Target, the pericyclase pydY: MATPGNVTFKNTHDSWGMNWGLCDSSEQMLTMQGMPWIMRKLASWISVTVVIKTWTDPETGETRFLLQHNPPMGLPGMSEERALDYVPDELTVPNLGKLRVRTRWGTAKELDQLDKYLARGLEKGPHSMIHMMTEHLDIDAVTHQIFGYEEIDGTRYHVRRIVVRKGHEVARLRLVYNYLGPRAG

Starting design, a 65-residue minibinder: MTAQEQLRAIAEELIEDGATYENAAYELGKFNLDSSFGSFHFSIWFSGGELGKKILDIIEELENQ

Co-folded model of the target and the binder:
């Protein structure tokens, strides 16, 4: 259940599962992002397995970040791979529209300047936080997602701290994940 | 439990929470049902459209029992 102390984003290939008991509700975030109430209900039933892999690209020296979300019930998963270079990647995602995504290493100073919630309670260090910033171009919203590690009641977890801004509305939530072990391949 | 059995349990929960074929179809009509791609920001699954079609079919079936 606990994430081992030597697991960081320096060179990981590990998997985690949602800890529903420790997760905040995603209801406000999903509503702001345009998800219908039926789909929000479905989301509350589905626990994904997350695989994170990081490595140094031998051609560029940049860290690459692979993120997979694998749902249960034989449903197809989702995989994305990005460099931690904060270069915008524009794409159109069904039901979310046009997105512009930037990913980088997070620092407490930069994250605190964006929103104090983002780095709150997170383990600090050079390979401890990844910042994914998503602009939702069709609805004028921004999602900041911080991948990190946090000690909660003496146990080290992988967590996501998320801030969504749309107009004057702001949602802040923490998702907490149990360690499932290293991933082969 | 099979994927179909799990989907039926979800549909039954949705019906208990007030879903009907009509209101679910209306809400899911706002969502692109032909899409098979999910969103990484939801940490949830592949395609709302494909899942939505399956859930609608089961809700309709349960209403006709």
């Amino acid at each position: 259940m606990a994430t081992p102390g030597n697991v960081t984003f320096k060179n990981t290939h590990d998997s985690w599962g949602m800890n529903w008991g420790l997760c905040d509700s995603s209801e406000q975030m999903l509503t702001m992002q345009g998800m219908p109430w039926i789909m929000r209900k479905l989301a509350s039933w589905i626990s994904v397995t997350v695989v994170i892999k990081t490595w140094t690209d031998p051609e560029t020296g940049e860290t690459r970040f692979l993120l997979q979300h694998n749902p249960p019930m034989g449903l197809p998963g989702m995989s994305e791979e990005r460099a931690l270079d904060y270069v915008p990647d524009e794409l159109t995602v069904p039901n979310l529209g046009k997105l512009r995504v930037r990913t980088r290493w997070g620092t407490a100073k930069e994250l605190d300047q964006l929103d104090k919630y983002l780095a709150r309670g997170l383990e600090k260090g050079p390979h401890s936080m990844i910042h994914m910033m998503t602009e939702h171009l069709d609805i004028d919203a921004v999602t900041h997602q911080i991948f990190g590690y946090e000690e909660i009641d003496g146990t080290r977890y992988h967590v996501r701290r998320i801030v969504v801004r749309k107009g004057h509305e702001v949602a802040r939530l923490r998702l907490v994940y149990n360690y499932l072990g290293p991933r082969a391949g | 439990m099979t994927a179909q059995e799990q989907l039926r349990a979800i549909a039954e929960e949705l019906i208990e929470d007030g879903a009907t074929y009509e209101n679910a179809a209306y809400e899911l009509g706002k969502f692109n049902l032909d899409s098979s791609f999910g969103s990484f920001h939801f940490s949830i699954w592949f395609s709302g459209g494909e899942l939505g079609k399956k859930i609608l079919d089961i809700i309709e079936e349960l209403e006709n029992q």

The site on pydY included a largely hydrophobic helical face (Trp37, Ile38, Met39, Lys41, Leu42, Trp45), loops around Met73 and Pro94, and strands bearing both polar and nonpolar side chains. The binder met it with three helices and the loops between them. Nothing was measured: all structures and effects on binding were computed. Swaps always refer to binder positions.

The first mutant carried N23D, at a helix 2 asparagine that only grazed target Trp37. It underperformed the starting design in silico. No reliable pose was obtained, so the contacts offered no explanation.

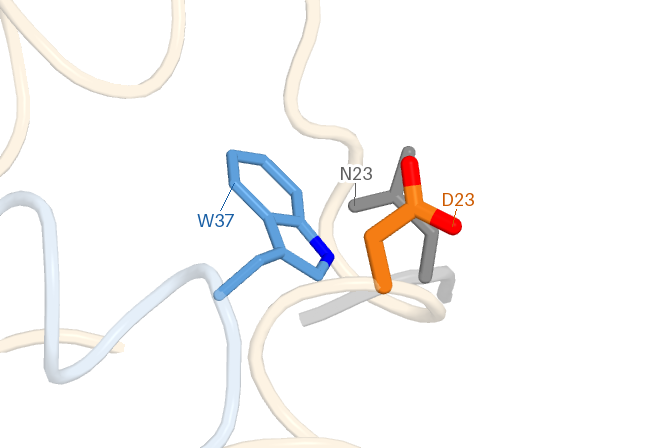
N23D beside target Trp37, with the mutant laid onto the earlier pose, the old side chain gray, the new one orange and the target blue. In every panel, a dashed line is a polar contact in that particular model; the text follows the consensus of the predictions, so the two can differ.

F40L replaced a helix 3 phenylalanine that rested against target Met78. Computed binding was essentially unchanged, and the starting design was retained. The leucine lightly brushed target Gln145 and Arg160, and the result suggested that a ring was not essential here.

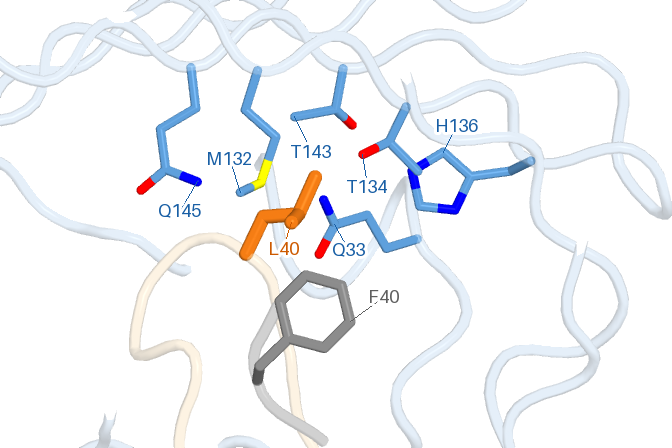
F40L near target Gln33, His136 and Gln145, with the old binder laid onto the new pose.

G52L and I55V were made together in helix 3, where Gly52 had no persistent contact and Ile55 lay against target Leu42. The pair was predicted to strengthen binding greatly, and this mutant became the best design so far. In a shifted pose, binder Leu52 met target Ile38 and Leu42, Val55 had no steady partner, and binder Phe40 gained a backbone hydrogen bond to target Glu80. The leucine plausibly covered hydrophobic surface that glycine could not reach, although neither swap was tested alone.

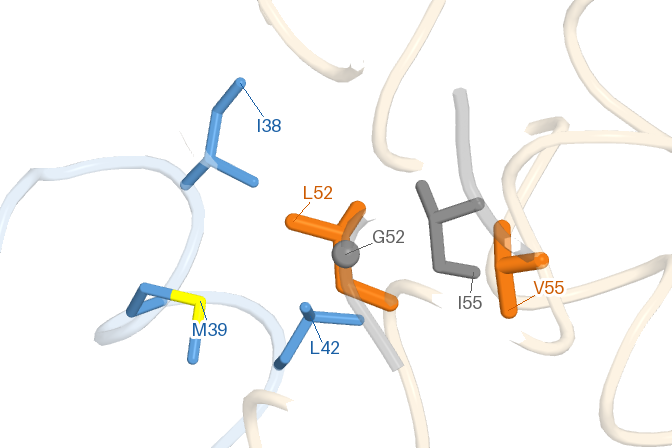
G52L and I55V with target Ile38, Met39 and Leu42.

L51F altered a leucine nestled among target Leu42, Ile46, Met73 and Leu75. Computed binding went down sharply relative to the best design so far. The phenylalanine kept the same partners, but binder Ser43 lost its hydrogen bond to target His69, and binder Leu52 left target Ile38. The larger ring may have pushed helix 3 out of its seat.

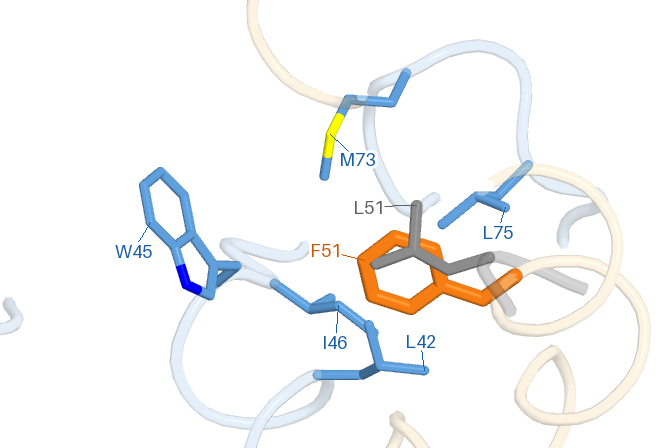
L51F among target Leu42, Ile46, Met73 and Leu75.

The next mutant combined E27D and G48N. Binder Glu27 had leaned on target Pro36, while Gly48 had skimmed target Met39, Leu42 and Ile46. The combination was predicted to destabilize the complex severely. The binder could not be placed with confidence; a polar amide facing hydrophobic residues and a shorter reach toward target Pro36 were both possible causes.

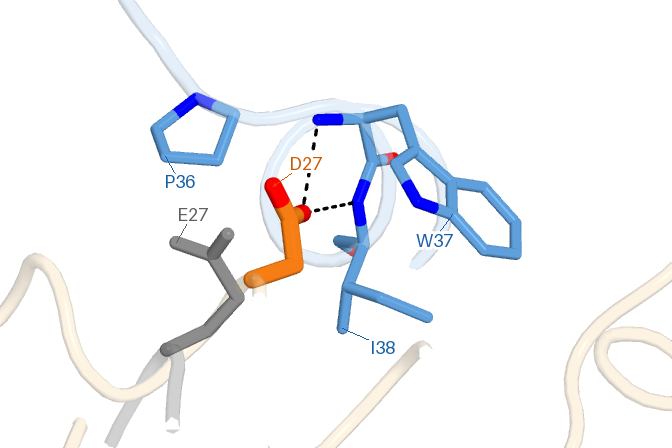
E27D beside target Pro36, Trp37 and Ile38.

F40K and W45S removed two aromatic side chains from helix 3. Binder Phe40 had made its backbone hydrogen bond to target Glu80, and binder Trp45 had lain against target Gly34, Met35, Asn95 and Leu96. This mutant underperformed by a wide margin in silico. The pose moved, with backbone hydrogen bonds joining binder Lys40 to target Arg64 and binder Ser45 to target Ser79. These probably could not replace the broad packing of the indole, though the lysine may have shared the blame.

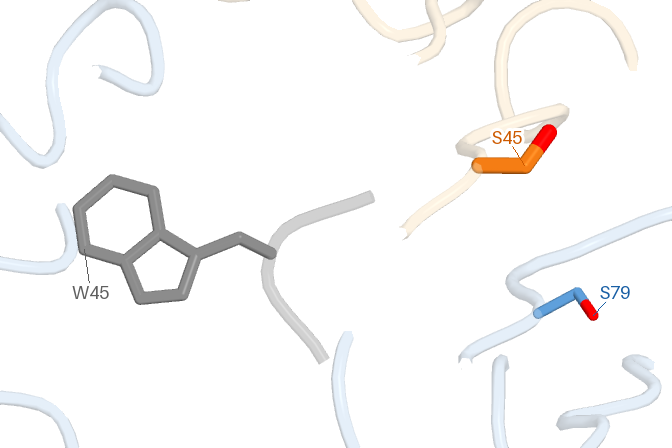
W45S with target Ser79, the old binder laid onto the new pose.

L14I and F37E changed a helix 1 leucine that touched target Lys41 and Leu42 and a loop phenylalanine that sat on target Pro94. Together they were predicted to diminish binding greatly. The binder shifted, the isoleucine kept only target Leu42, and the glutamate found no steady partner. Both sites thus gave up packing, and either could have driven the loss.

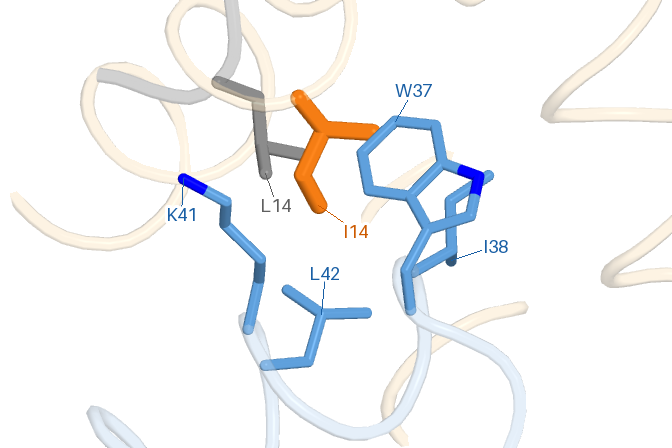
L14I with target Trp37, Ile38, Lys41 and Leu42.

I10A and L52V shortened two binder side chains: Ile10, which contacted target Trp45 and Met73, and Leu52, which contacted target Ile38 and Leu42. Computed binding went down steeply. In an altered pose, the alanine retained only target Trp45, and the valine touched target Met39 instead. The smaller groups likely left the hydrophobic face poorly covered, but their effects could not be separated.

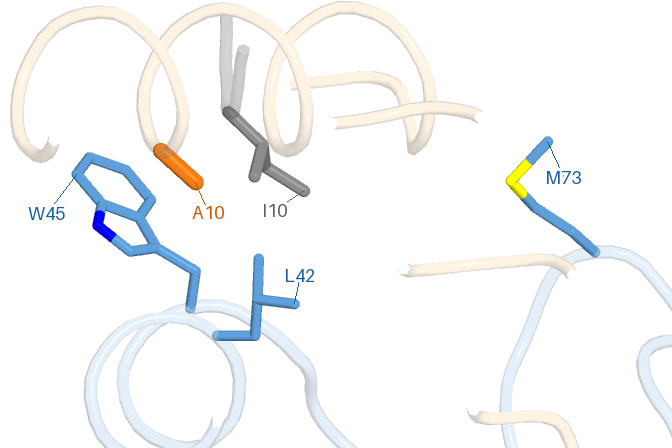
I10A near target Leu42, Trp45 and Met73.

L51I put an isomer in place of the leucine held by target Leu42, Ile46, Met73 and Leu75. The swap was predicted to weaken binding. Those contacts persisted, but binder Ile10 lost target Met73, and the backbone hydrogen bond to target Glu80 disappeared. Taken with L51F, this suggested that the pocket was sensitive to shape, accepting leucine more readily than a beta-branched or aromatic side chain.

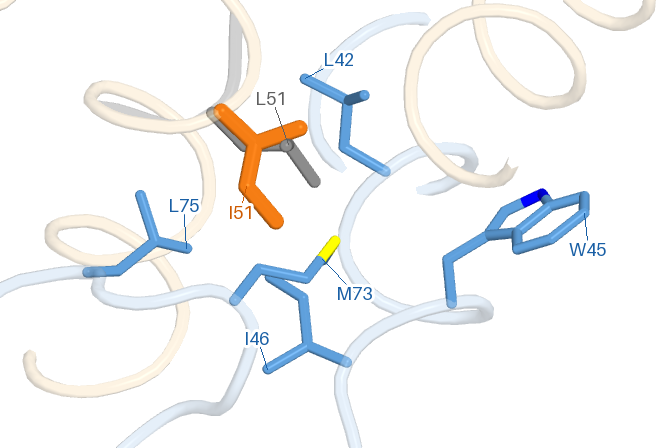
L51I among target Leu42, Ile46, Met73 and Leu75.

A3D and F42A involved two marginal contacts, binder Ala3 with target Met73 and binder Phe42 with target Leu96. The mutant outperformed the best design so far in silico, and both swaps were carried forward. The aspartate now packed against target Met73 and the new alanine against target Met78 and Val93, while binder His41 and Ile44 reached target Leu96 and Leu30, respectively. Removing an underused ring may have let helix 3 settle closer, and aspartate generally suits the start of a helix, so either swap could have helped.

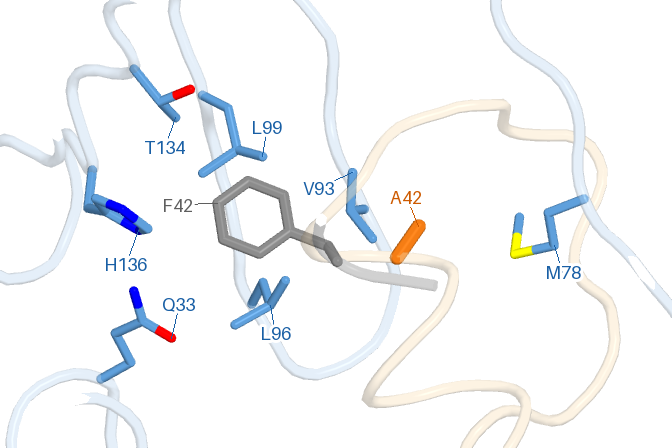
F42A with target Met78, Val93 and Leu96.

G48A added a methyl group to the glycine that lay just within reach of target Met39, Leu42 and Ile46. Computed binding went up, making this the best design so far. The alanine fitted against target Met39 and Ala43, probably filling a small hydrophobic gap while also favoring the helix. Such a gap would be consistent with the poor showing of the mutant containing the larger, polar Asn48.

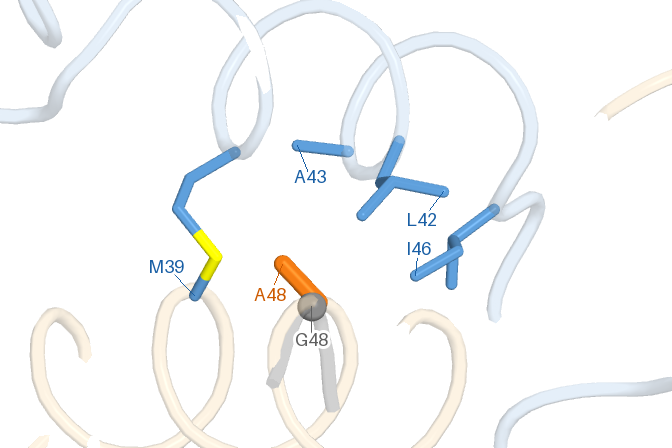
G48A facing target Met39, Leu42, Ala43 and Ile46.

L14W was paired with S39H. Binder Leu14 had rested on target Lys41 and Leu42, and Ser39 had faintly touched target Met78, Glu80 and Leu99. These swaps were predicted to destabilize the complex strongly. The tryptophan added target Ile38, and the histidine met target Leu99 and Val101 and hydrogen-bonded to Thr134. However, binder Glu13 lost its salt bridge to target Lys41 and its contact with target Trp45, so the added bulk may have dislodged helix 1.

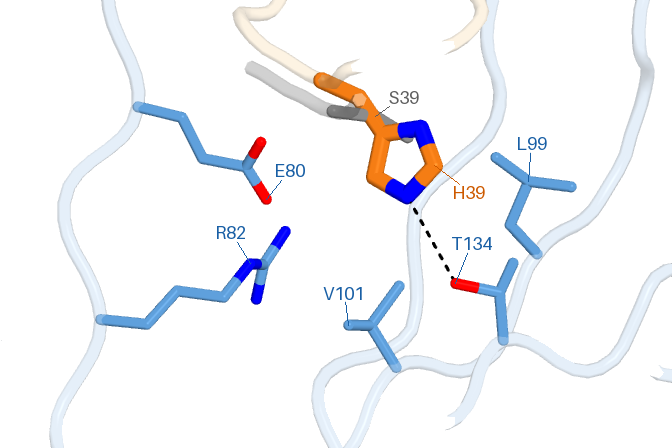
S39H near target Leu99, Val101 and Thr134.

S43N and S47W replaced two helix 3 serines. Ser43 had hydrogen-bonded to target His69 and touched target Met78, and Ser47 had contacted target Ile46. Predicted binding stayed about level, and neither swap was kept. The asparagine preserved the hydrogen bond, and the tryptophan spread over target Ile46, Val48, His69, Pro71, Leu75 and Met78, also bonding to the backbone of Pro76. Contacts lost elsewhere, with target Pro94, Asn95 and Gln145, perhaps offset the gain.

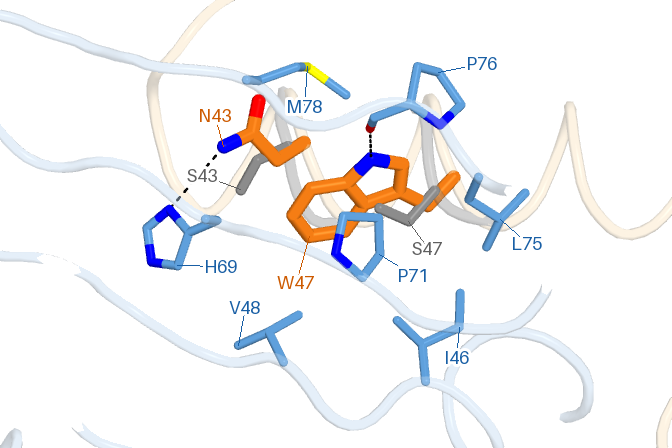
S43N and S47W with target Ile46, His69, Pro76 and Met78.

S43Q and L52D changed the serine bonded to target His69 and the leucine lying on target Leu42. The mutant heavily underperformed the best design so far in silico. No trustworthy pose emerged. Burying a carboxylate against a hydrophobic face was a likely cost, though the longer glutamine may also have contributed.

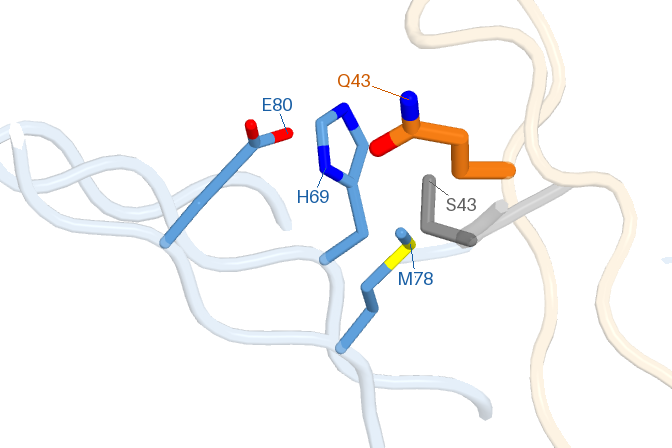
S43Q beside target His69, Met78 and Glu80.

A19W enlarged a loop alanine that touched target Trp37. It was predicted to diminish binding. The indole reached both target Trp37 and Ile38, but binder Leu14 lost target Lys41 and Leu42, suggesting that the ring wedged helix 1 away.

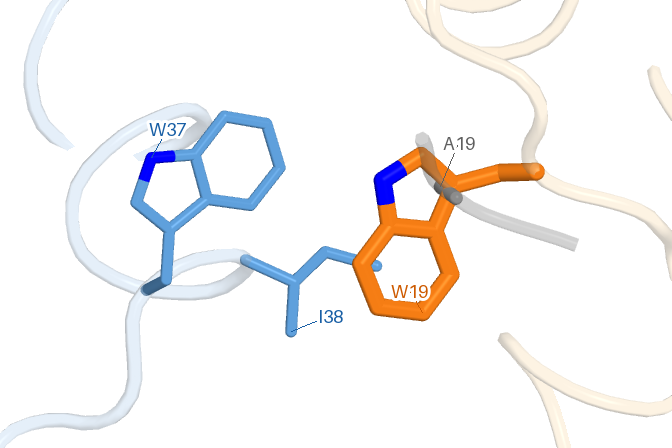
A19W with target Trp37 and Ile38.

The best design overall carried A3D, F42A, G48A, G52L and I55V, and it far outperformed the start in silico, with a confidently modelled interface.

Its sequence was: MTDQEQLRAIAEELIEDGATYENAAYELGKFNLDSSFGSFHASIWFSAGELLKKVLDIIEELENQ

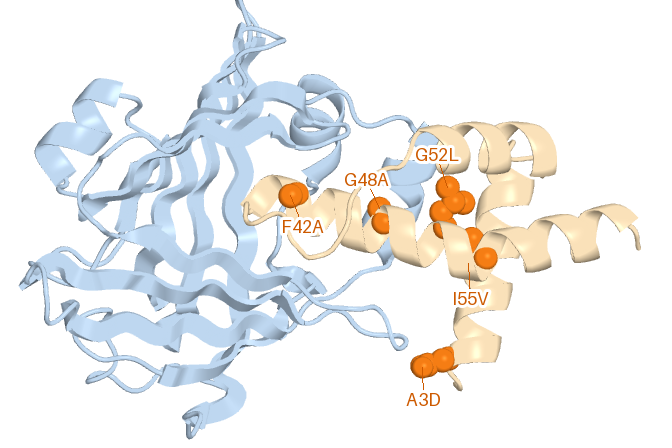
The whole final complex, with the target pale blue, the binder pale orange and side chains that differ from the start as orange spheres.

Overall, the predictions favored closely fitted aliphatic side chains against the target surface around Leu42: on the binder, alanine at 48, leucine at 51 and, on the evidence of paired swaps, Ile10, Leu14 and Leu52. Paired swaps also supported keeping binder Trp45 between target Met35 and Leu96, binder Phe37 on target Pro94, and a small residue at binder position 42 together with Asp3. Polar contacts completed the modelled interface, with binder Glu13 and Asp17 forming salt bridges to target Lys41, and binder His41 and Ser43 hydrogen-bonding to target Gln33 and His69, respectively.

The predictions disfavored mutants that shrank the hydrophobic anchors or made them polar, reshaped binder Leu51, placed aspartate at 23, or carried tryptophan at 14 or 19. Added bulk brought no predicted benefit at binder positions 14, 19, 39 and 47, where new contacts came with the loss of established ones.